# Side-chain changes in a nanobody against an inhibitor I9 domain protein

A histidine ends the target chain and marks one edge of the site studied here, a surface made mostly of β-strands with a helix alongside. The target is an inhibitor I9 domain-containing protein from Rhizoctonia solani, possibly a single domain of it, and the binder is a nanobody (VHH). Every structure described, like every gain or loss in binding, is a computational estimate rather than a measurement.

Target sequence: MDTLPKYLVMLHDDVLKEDVDAITTGLVKAGGQITSEYSSTSNTFGALITNDYKQVLDDRSHPLGSKVMKIELDTLVRVH

Starting nanobody: QVKLQQSGGGLVQPGGSLRLSCAASESISGAETMGWYRQAPGNQRELVATITSRGSTQYADSVKGRFTISRDNAKNTVYLQMNNLEPGDTAVYYCNLLIRGESGELELYWGQGTQVTVSS

The two are predicted to dock like this:
């Protein structure tokens, strides 16, 4: 409630732009926020991700989760 | 504690323009990101635009070419210039700020929201 996790999200190197857009759109719709733009060089972006959406991305059988190579927790952000 | 004060909304006809402002009570020079989101009744909140500390911007596809986010660190303010407005842009617009506090922790602040209504 008072915090949101900030993550670094790495996608597989063969994902398409529309895959990136689908993941980030869903992330924001779930209450998260993009904190750094997607880099096609490293295949990463930074974001605040709610716990419920994190579970979607962690589920490798989910269409969106199948695109995610790795998610690392960066820090917890206090929400005001 | 940072306070964000929004201004600049209102009623406008299609094709019109508005500039939204979001003024912070403290320096924004250390902000990692600032952004604008919007929420129409019955819909989830959606990204409109973000700007990073380096000035890199990202826009929702629906607003590209019409909206511009900018920041003025000297005035501690982020702006959203909205041109060629359409009825689908009608929503409450919220700014936010991700900034590192004095003790080093990251904190996210939201503005109070401002209504933008585009009606023919």
């Amino acid at each position: 409630m008072d915090t949101l996790p900030k993550y670094l999200v790495m996608l597989h190197d063969d994902v398409l732009k529309e895959d990136v857009d689908a993941i980030t759109t869903g992330l924001v719709k779930a209450g998260g926020q993009i904190t750094s733009e997607y880099s096609s060089t490293s295949n990463t972006f930074g974001a605040l991700i709610t716990n419920d959406y994190k579970q979607v991305l962690d589920d490798r059988s989910h269409p969106l989760g199948s695109k995610v190579m790795k998610i690392e927790l960066d820090t917890l952000v206090r929400v005001h | 504690q940072v306070k964000l004060q929004q201004s600049g909304g209102g009623l406008v006809q299609p094709g019109g323009s508005l500039r939204l402002s979001c003024a912070a009570s403290e320096s924004i020079s250390g902000a990692e990101t600032m952004g604008w989101y919007r929420q129409a009744p019955g819909n989830q909140r959606e990204l409109v635009a973000t700007i990073t500390s380096r000035g890199s911007t990202q826009y929702a596809d629906s607003v590209k070419g019409r909206f511009t986010i900018s920041r003025d660190n000297a005035k501690n303010t982020v702006y959203l210039q909205m041109n060629n407005l359409e009825p689908g842009d009608t929503a409450v617009y919220y700014c936010n700020l991700l900034i590192r506090g004095e003790s080093g922790e990251l904190e996210l602040y939201w503005g109070q929201g401002t209504q933008v209504t585009v009606s023919s």

Numbering is sequential along each chain and follows no antibody scheme. In the starting model, CDR3 residues L106 and L108 pair with target R78 and H80 through backbone hydrogen bonds, while CDR1 and CDR2 reach target K6, T35 and E37. Each mutant is compared with the baseline, the best design up to that point.

## T33F+L108Y

This mutant is predicted to diminish binding sharply and is discarded. In the baseline, T33 of CDR1 rests against target T35, and L108 of CDR3 lies on target V79. With aromatic rings at both positions, no reliable complex emerges. Crowding is plausible, but either change could be responsible.

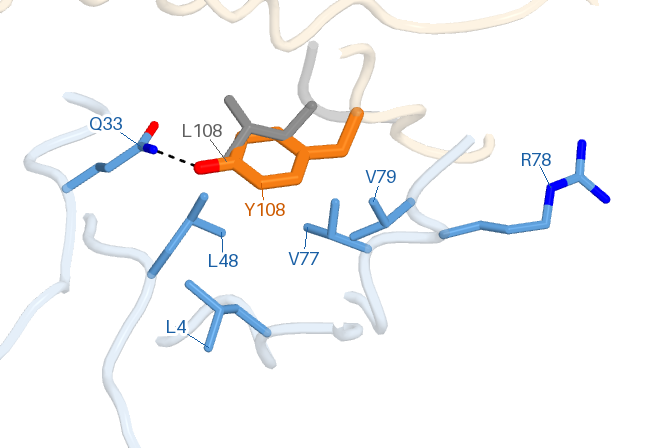
L108Y is shown near target Q33, L48, V77 and V79, with the old side chain in gray, the new one in orange and target residues in blue. Here and below, any dashes link polar atoms that lie close in one sampled model; the text follows the consensus of the predictions, so the two can differ.

## M34A+Q58I

Together, M34A and Q58I are predicted to boost binding, and both enter the baseline. CDR1 position 34 has no lasting target contact as either residue. In CDR2, Q58 only grazes target I34, whereas isoleucine packs against target E37, presumably along its nonpolar stem. Framework R45 also gains hydrogen bonds to the backbone of target G31 and G32. The benefit cannot be assigned to either change alone.

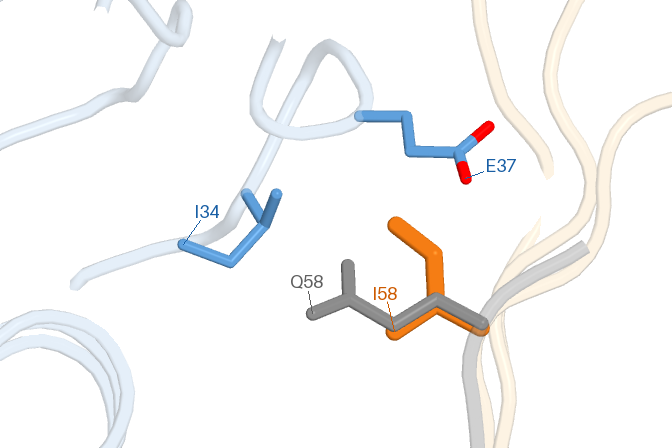
Q58I is shown with target I34 and E37.

## T50P

Proline at CDR2 position 50 is predicted to diminish binding, so threonine stays. Both residues merely brush target I34, but elsewhere R45 loses its hydrogen bond to target G32, and binder L108 and W110 leave target Q33. Proline restricts the backbone and lacks an amide hydrogen, so it may distort the strand that supports the binding face.

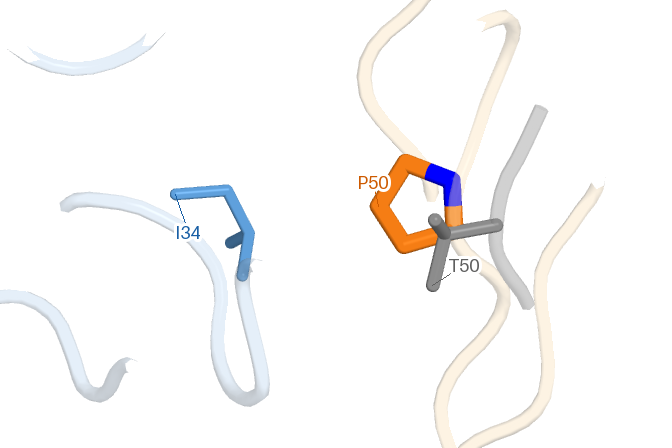
T50P is shown beside target I34.

## I58L

Predicted binding diminishes with I58L, and isoleucine is retained. Leucine gives up the packing on target E37 and makes only glancing contact with target I34. Binder R45 also stops packing on target G31, as do L108 and W110 on target Q33. Because the two residues are isomers, shape probably matters here: isoleucine branches nearer the backbone, which tends to suit a strand.

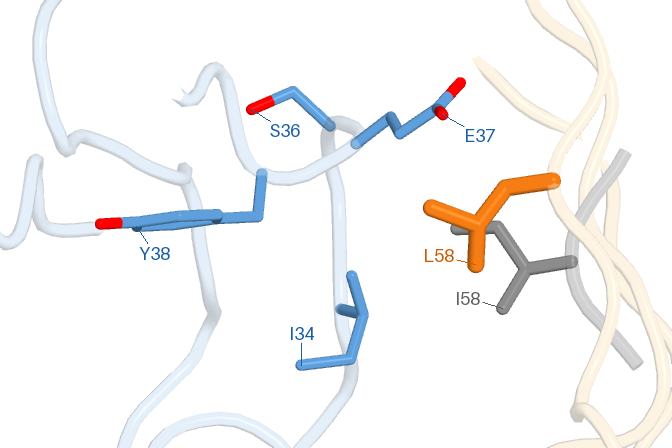
I58L is shown among target I34, S36, E37 and Y38.

## E107D

The shorter acid at CDR3 position 107 is predicted to diminish binding and is not kept. E107 lies against target H80 and hydrogen-bonds to it. Aspartate preserves both interactions and adds packing and a salt bridge with target R78. These contacts do not explain the decline, and they show that an added charge pair need not improve a design.

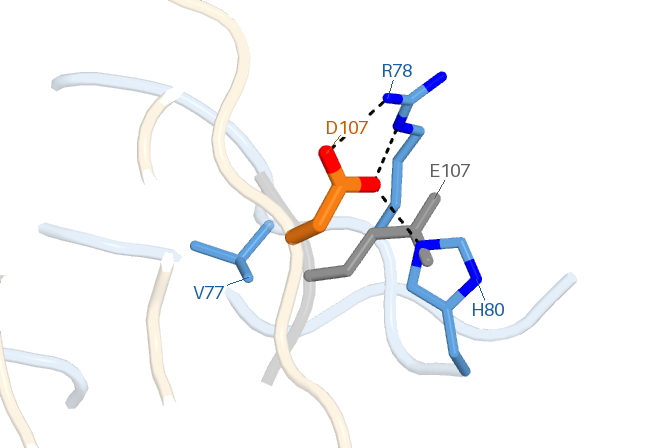
E107D is shown with target V77, R78 and H80.

## I58L+L106Y

With I58L+L106Y, binding is predicted to diminish, leaving the baseline as it is. In CDR3, tyrosine keeps the contacts of L106 with target K6 and V77 and its backbone bond to target R78, and also reaches target T75. L58 again loses target E37, and R45 loosens its hold on target G31 and G32. Since I58L is unfavorable by itself, the effect of the tyrosine remains uncertain.

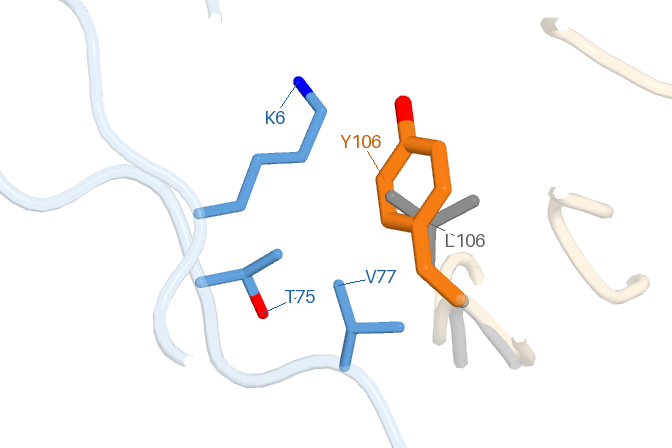
L106Y is shown with target K6, T75 and V77.

## T33M+S56N

This pair is predicted to diminish binding and is set aside. Methionine packs on target T35 as the binder's T33 does, but in CDR2 asparagine loses the hydrogen bond from S56 to target E37 and finds no stable replacement. Binder contacts with target G32 and Q33 are also lost. The missing bond is a reasonable suspect, although the longer methionine may contribute.

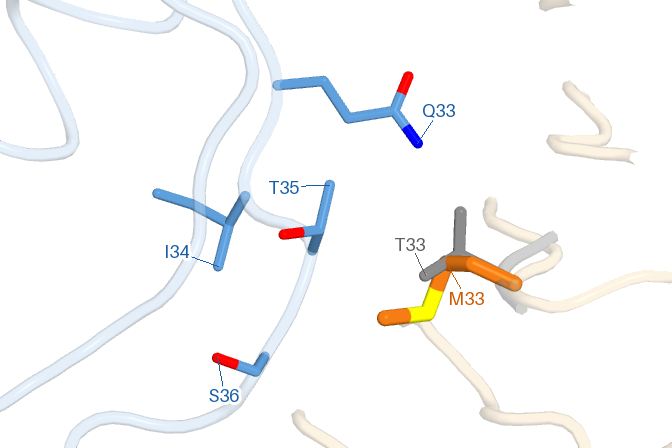
T33M is shown along target Q33, I34, T35 and S36.

## N96I

A steep fall in predicted binding follows N96I, and asparagine remains. At the base of CDR3, N96 hydrogen-bonds to target Q33, an exchange well suited to two amides. Isoleucine cannot make that bond, and the mutant has no dependable modelled placement. The target glutamine appears to need a polar partner here.

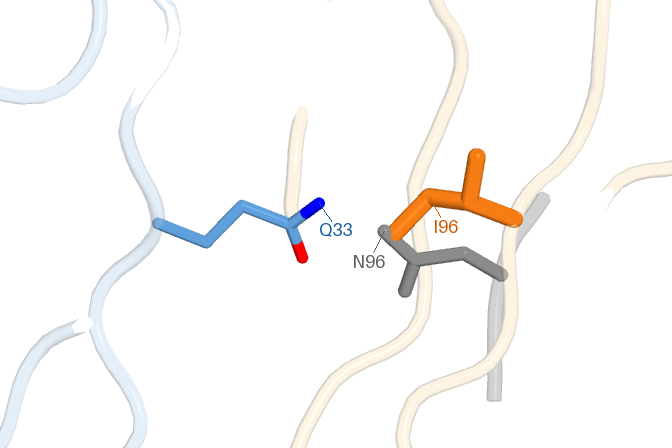
N96I is shown next to target Q33.

## G35Y

G35Y is predicted to boost binding and joins the baseline. Glycine at this CDR1 position has no persistent target contact, whereas tyrosine packs on target Q33 and hydrogen-bonds to the backbone of target I34. It probably fills vacant space with its ring while its hydroxyl reaches the strand.

The surroundings adjust as well. Binder T33 gains a hydrogen bond to the backbone of target T35, and binder T52 settles on target S36. Framework Y37 trades packing on target V28 and Q33 for a hydrogen bond to that glutamine, and binder Q44 leaves target K29.

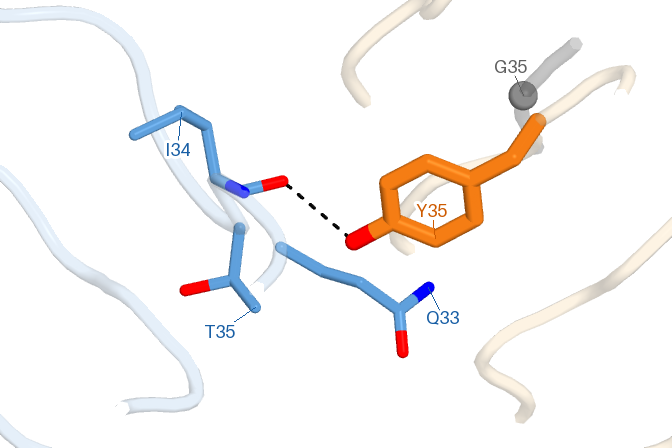
G35Y is shown with target Q33, I34 and T35.

## S56L

Leucine at position 56 is predicted to diminish binding greatly and is dropped. The baseline serine sits against target E37, but the mutant yields no trustworthy complex. A bulky hydrophobic group may fit poorly beside that carboxylate. The earlier result with asparagine, though confounded by a second change, is consistent with a need for something small and polar.

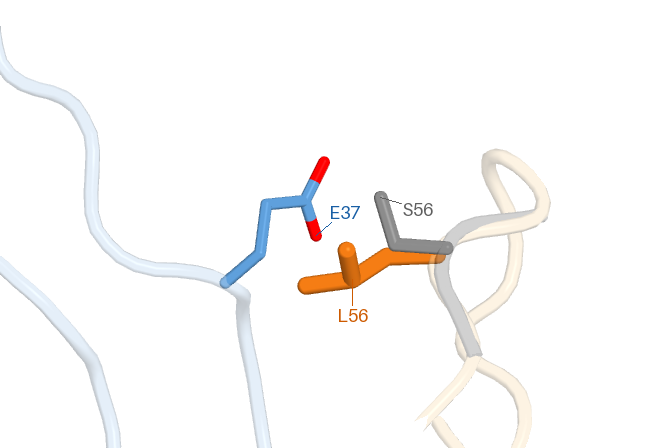
S56L is shown near target E37, with the mutant laid onto the baseline pose.

## T33Y

For T33Y the prediction is strongly diminished binding, so the change is not adopted. Threonine packs on target T35 and bonds to its backbone, and tyrosine extends both kinds of contact to target S36. Although binder Y37 regains packing on target Q33, Y35 loses it, and binder T52 parts from target S36 and E37. The large ring seems to make its contacts at its neighbors' expense.

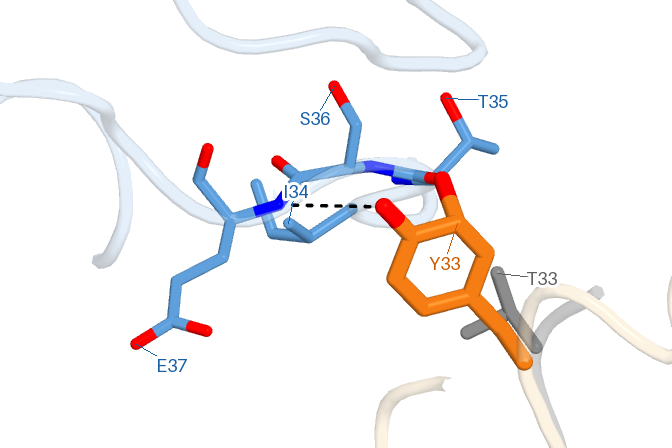
T33Y is shown with target I34, T35, S36 and E37.

## L98M+Y109E

These CDR3 changes are predicted to diminish binding severely, and neither is kept. Methionine retains the packing of L98 on target T35 and V77 and adds target K6 and L48. Glutamate, like Y109, packs on target H80 and hydrogen-bonds to it. In CDR2, however, T52 loses its hydrogen bond to target E37, and R54 its packing there. The local contacts do not account for so large a decline, and the two changes cannot be separated.

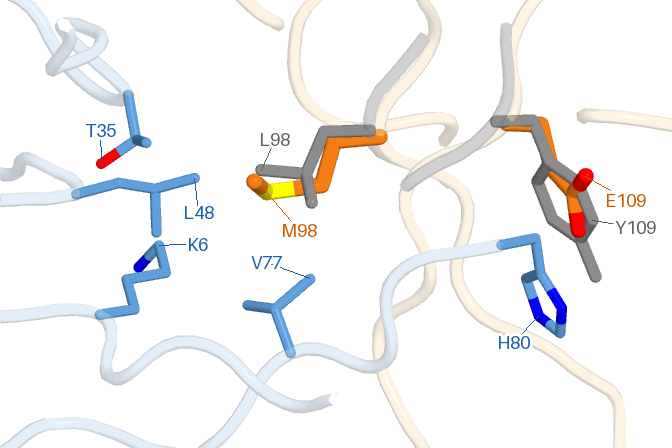
L98M and Y109E are shown with target K6, T35, L48, V77 and H80.

## Y35R+L108F

Binding is predicted to diminish drastically with Y35R+L108F, and the baseline stands. The mutant cannot be placed with confidence. Arginine substitutes a flexible, charged chain for the ring that meets target Q33 and I34, while phenylalanine enlarges the residue lying on target V79. Both mutants with an aromatic residue at 108 fare badly, but each carries another change.

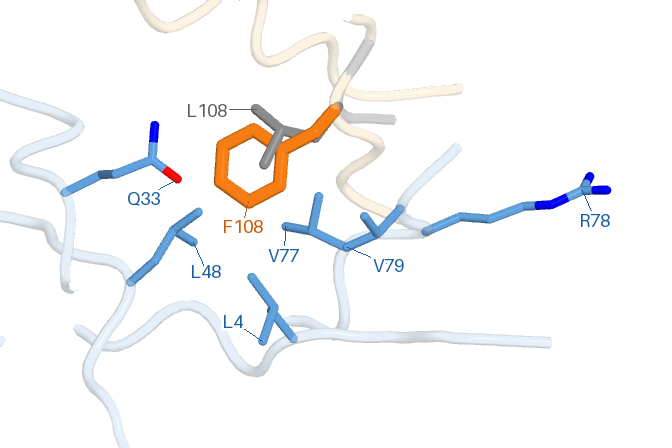
L108F is shown near target L48, V77 and V79, with the mutant laid onto the baseline pose.

## T50S+S56V

This CDR2 pair is predicted to diminish binding substantially and is not carried forward. Valine loses the contact of S56 with target E37, and position 50 goes from skimming target I34 to skimming target V28. The nanobody appears to shift toward the helix: I58 meets target T25 and V28, and binder D61 forms a salt bridge with target K29. Meanwhile, binder T33 and T52 release target T35 and S36. The helix contacts seem a poor substitute, whichever change drives the shift.

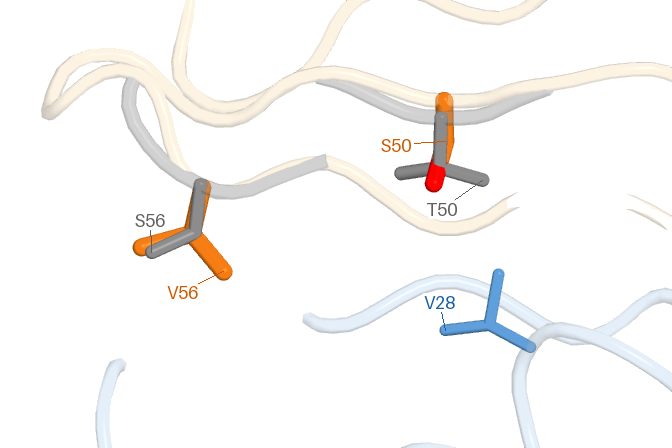
S56V and T50S are shown with target V28, with the old binder laid onto the new pose.

## L106P+L108D

Predicted binding diminishes steeply with L106P+L108D, so both leucines stay. They cover target K6, V77 and V79 and pair with the backbone of target R78 and H80, whereas the mutant has no credible modelled complex. Proline cannot donate a backbone hydrogen bond, and aspartate would bring a charge onto nonpolar surface. Either might disrupt the pairing.

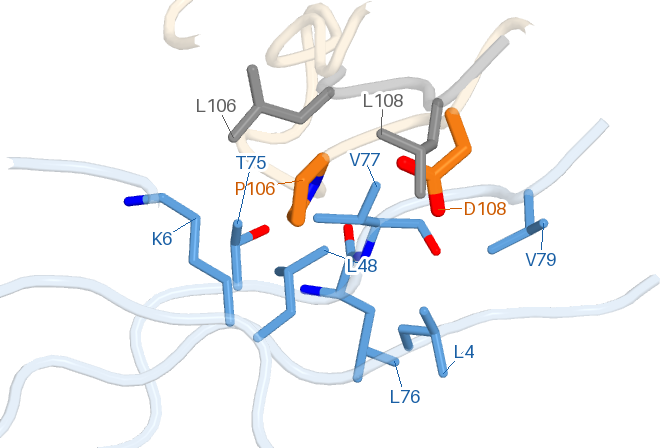
L106P and L108D are shown near target K6, V77 and V79, with the mutant laid onto the baseline pose.

## R54H

Histidine at CDR2 position 54 is predicted to diminish binding, and arginine is kept. R54 packs against target E37 and forms a salt bridge with it. Histidine, shorter and mostly uncharged at neutral pH, holds no consistent contact. Binder T33 also loses packing on target T35, and T52 lets go of target S36 and E37, suggesting that the arginine helps seat the neighboring residues.

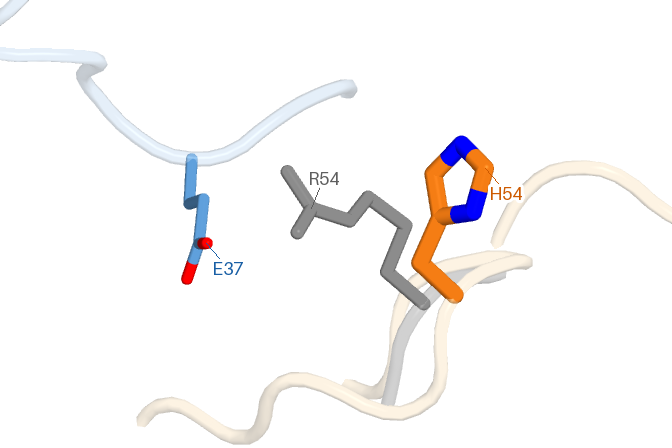
R54H is shown with target E37.

## T33A

T33A is predicted to boost binding and becomes the new baseline. Alanine gives up the threonine's packing and hydrogen bond at target T35, touching that residue and target I34 only lightly. In exchange, binder E32 recovers its salt bridge with target K6, and binder Y37 packs on target Q33 again. A smaller side chain may let the neighbors settle, a reading consistent with the poorer predictions for every mutant carrying phenylalanine, methionine or tyrosine here.

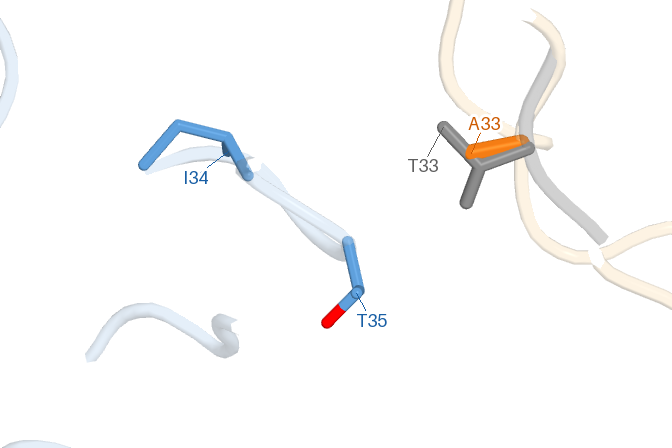
T33A is shown beside target I34 and T35.

## The design with T33A+M34A+G35Y+Q58I

The best design carries T33A+M34A+G35Y+Q58I. Together these changes are predicted to boost binding greatly over the starting nanobody, and the interface is modelled with confidence.

Final nanobody: QVKLQQSGGGLVQPGGSLRLSCAASESISGAEAAYWYRQAPGNQRELVATITSRGSTIYADSVKGRFTISRDNAKNTVYLQMNNLEPGDTAVYYCNLLIRGESGELELYWGQGTQVTVSS

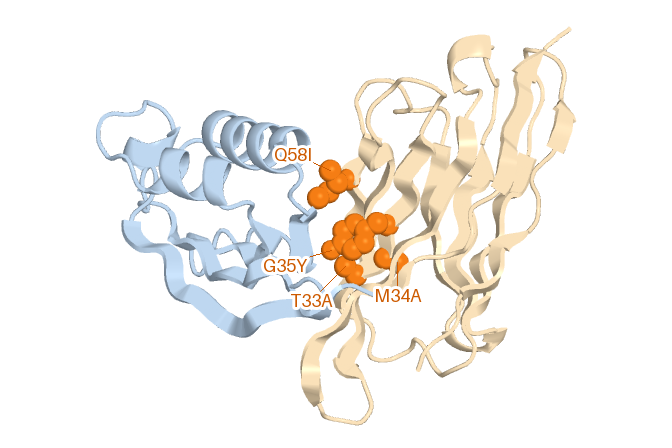
The whole final complex is shown with the target in pale blue, the binder in pale orange and side chains that differ from the start as orange spheres.

## What the target asks of a binder

At the target's C-terminus, the predictions favor a CDR3 that pairs with the backbone of R78 and H80. Binder leucines 98, 106 and 108 cover the surface around target V77, including K6, T35, L48 and V79, although their replacements were tested only in pairs. Binder E105 and E32 supply acids for target R78 and K6, while E107 and Y109 lie against target H80. Glutamate is preferred to aspartate at 107.

Around target Q33, the models favor side chains that can hydrogen-bond: N96, Y37 and the Y35 that also reaches the backbone of target I34. Binder position 33 does best with the small alanine, and framework L47 covers target V28.

Near target E37, the preferred residues are serine at binder position 56 and arginine at 54, though the arginine's salt bridge is not evident in the final model. Isoleucine outperforms leucine at 58, where it ends up packed on target I34.

The predictions argue against bulk at binder position 33, proline at 50 and hydrophobic replacements at 56 or 96. Aromatic or charged residues at 108 and proline at 106 are also suspect, on weaker evidence. Added contacts alone are a poor guide on this surface, where the favored side chains tend to be those that let their neighbors stay engaged.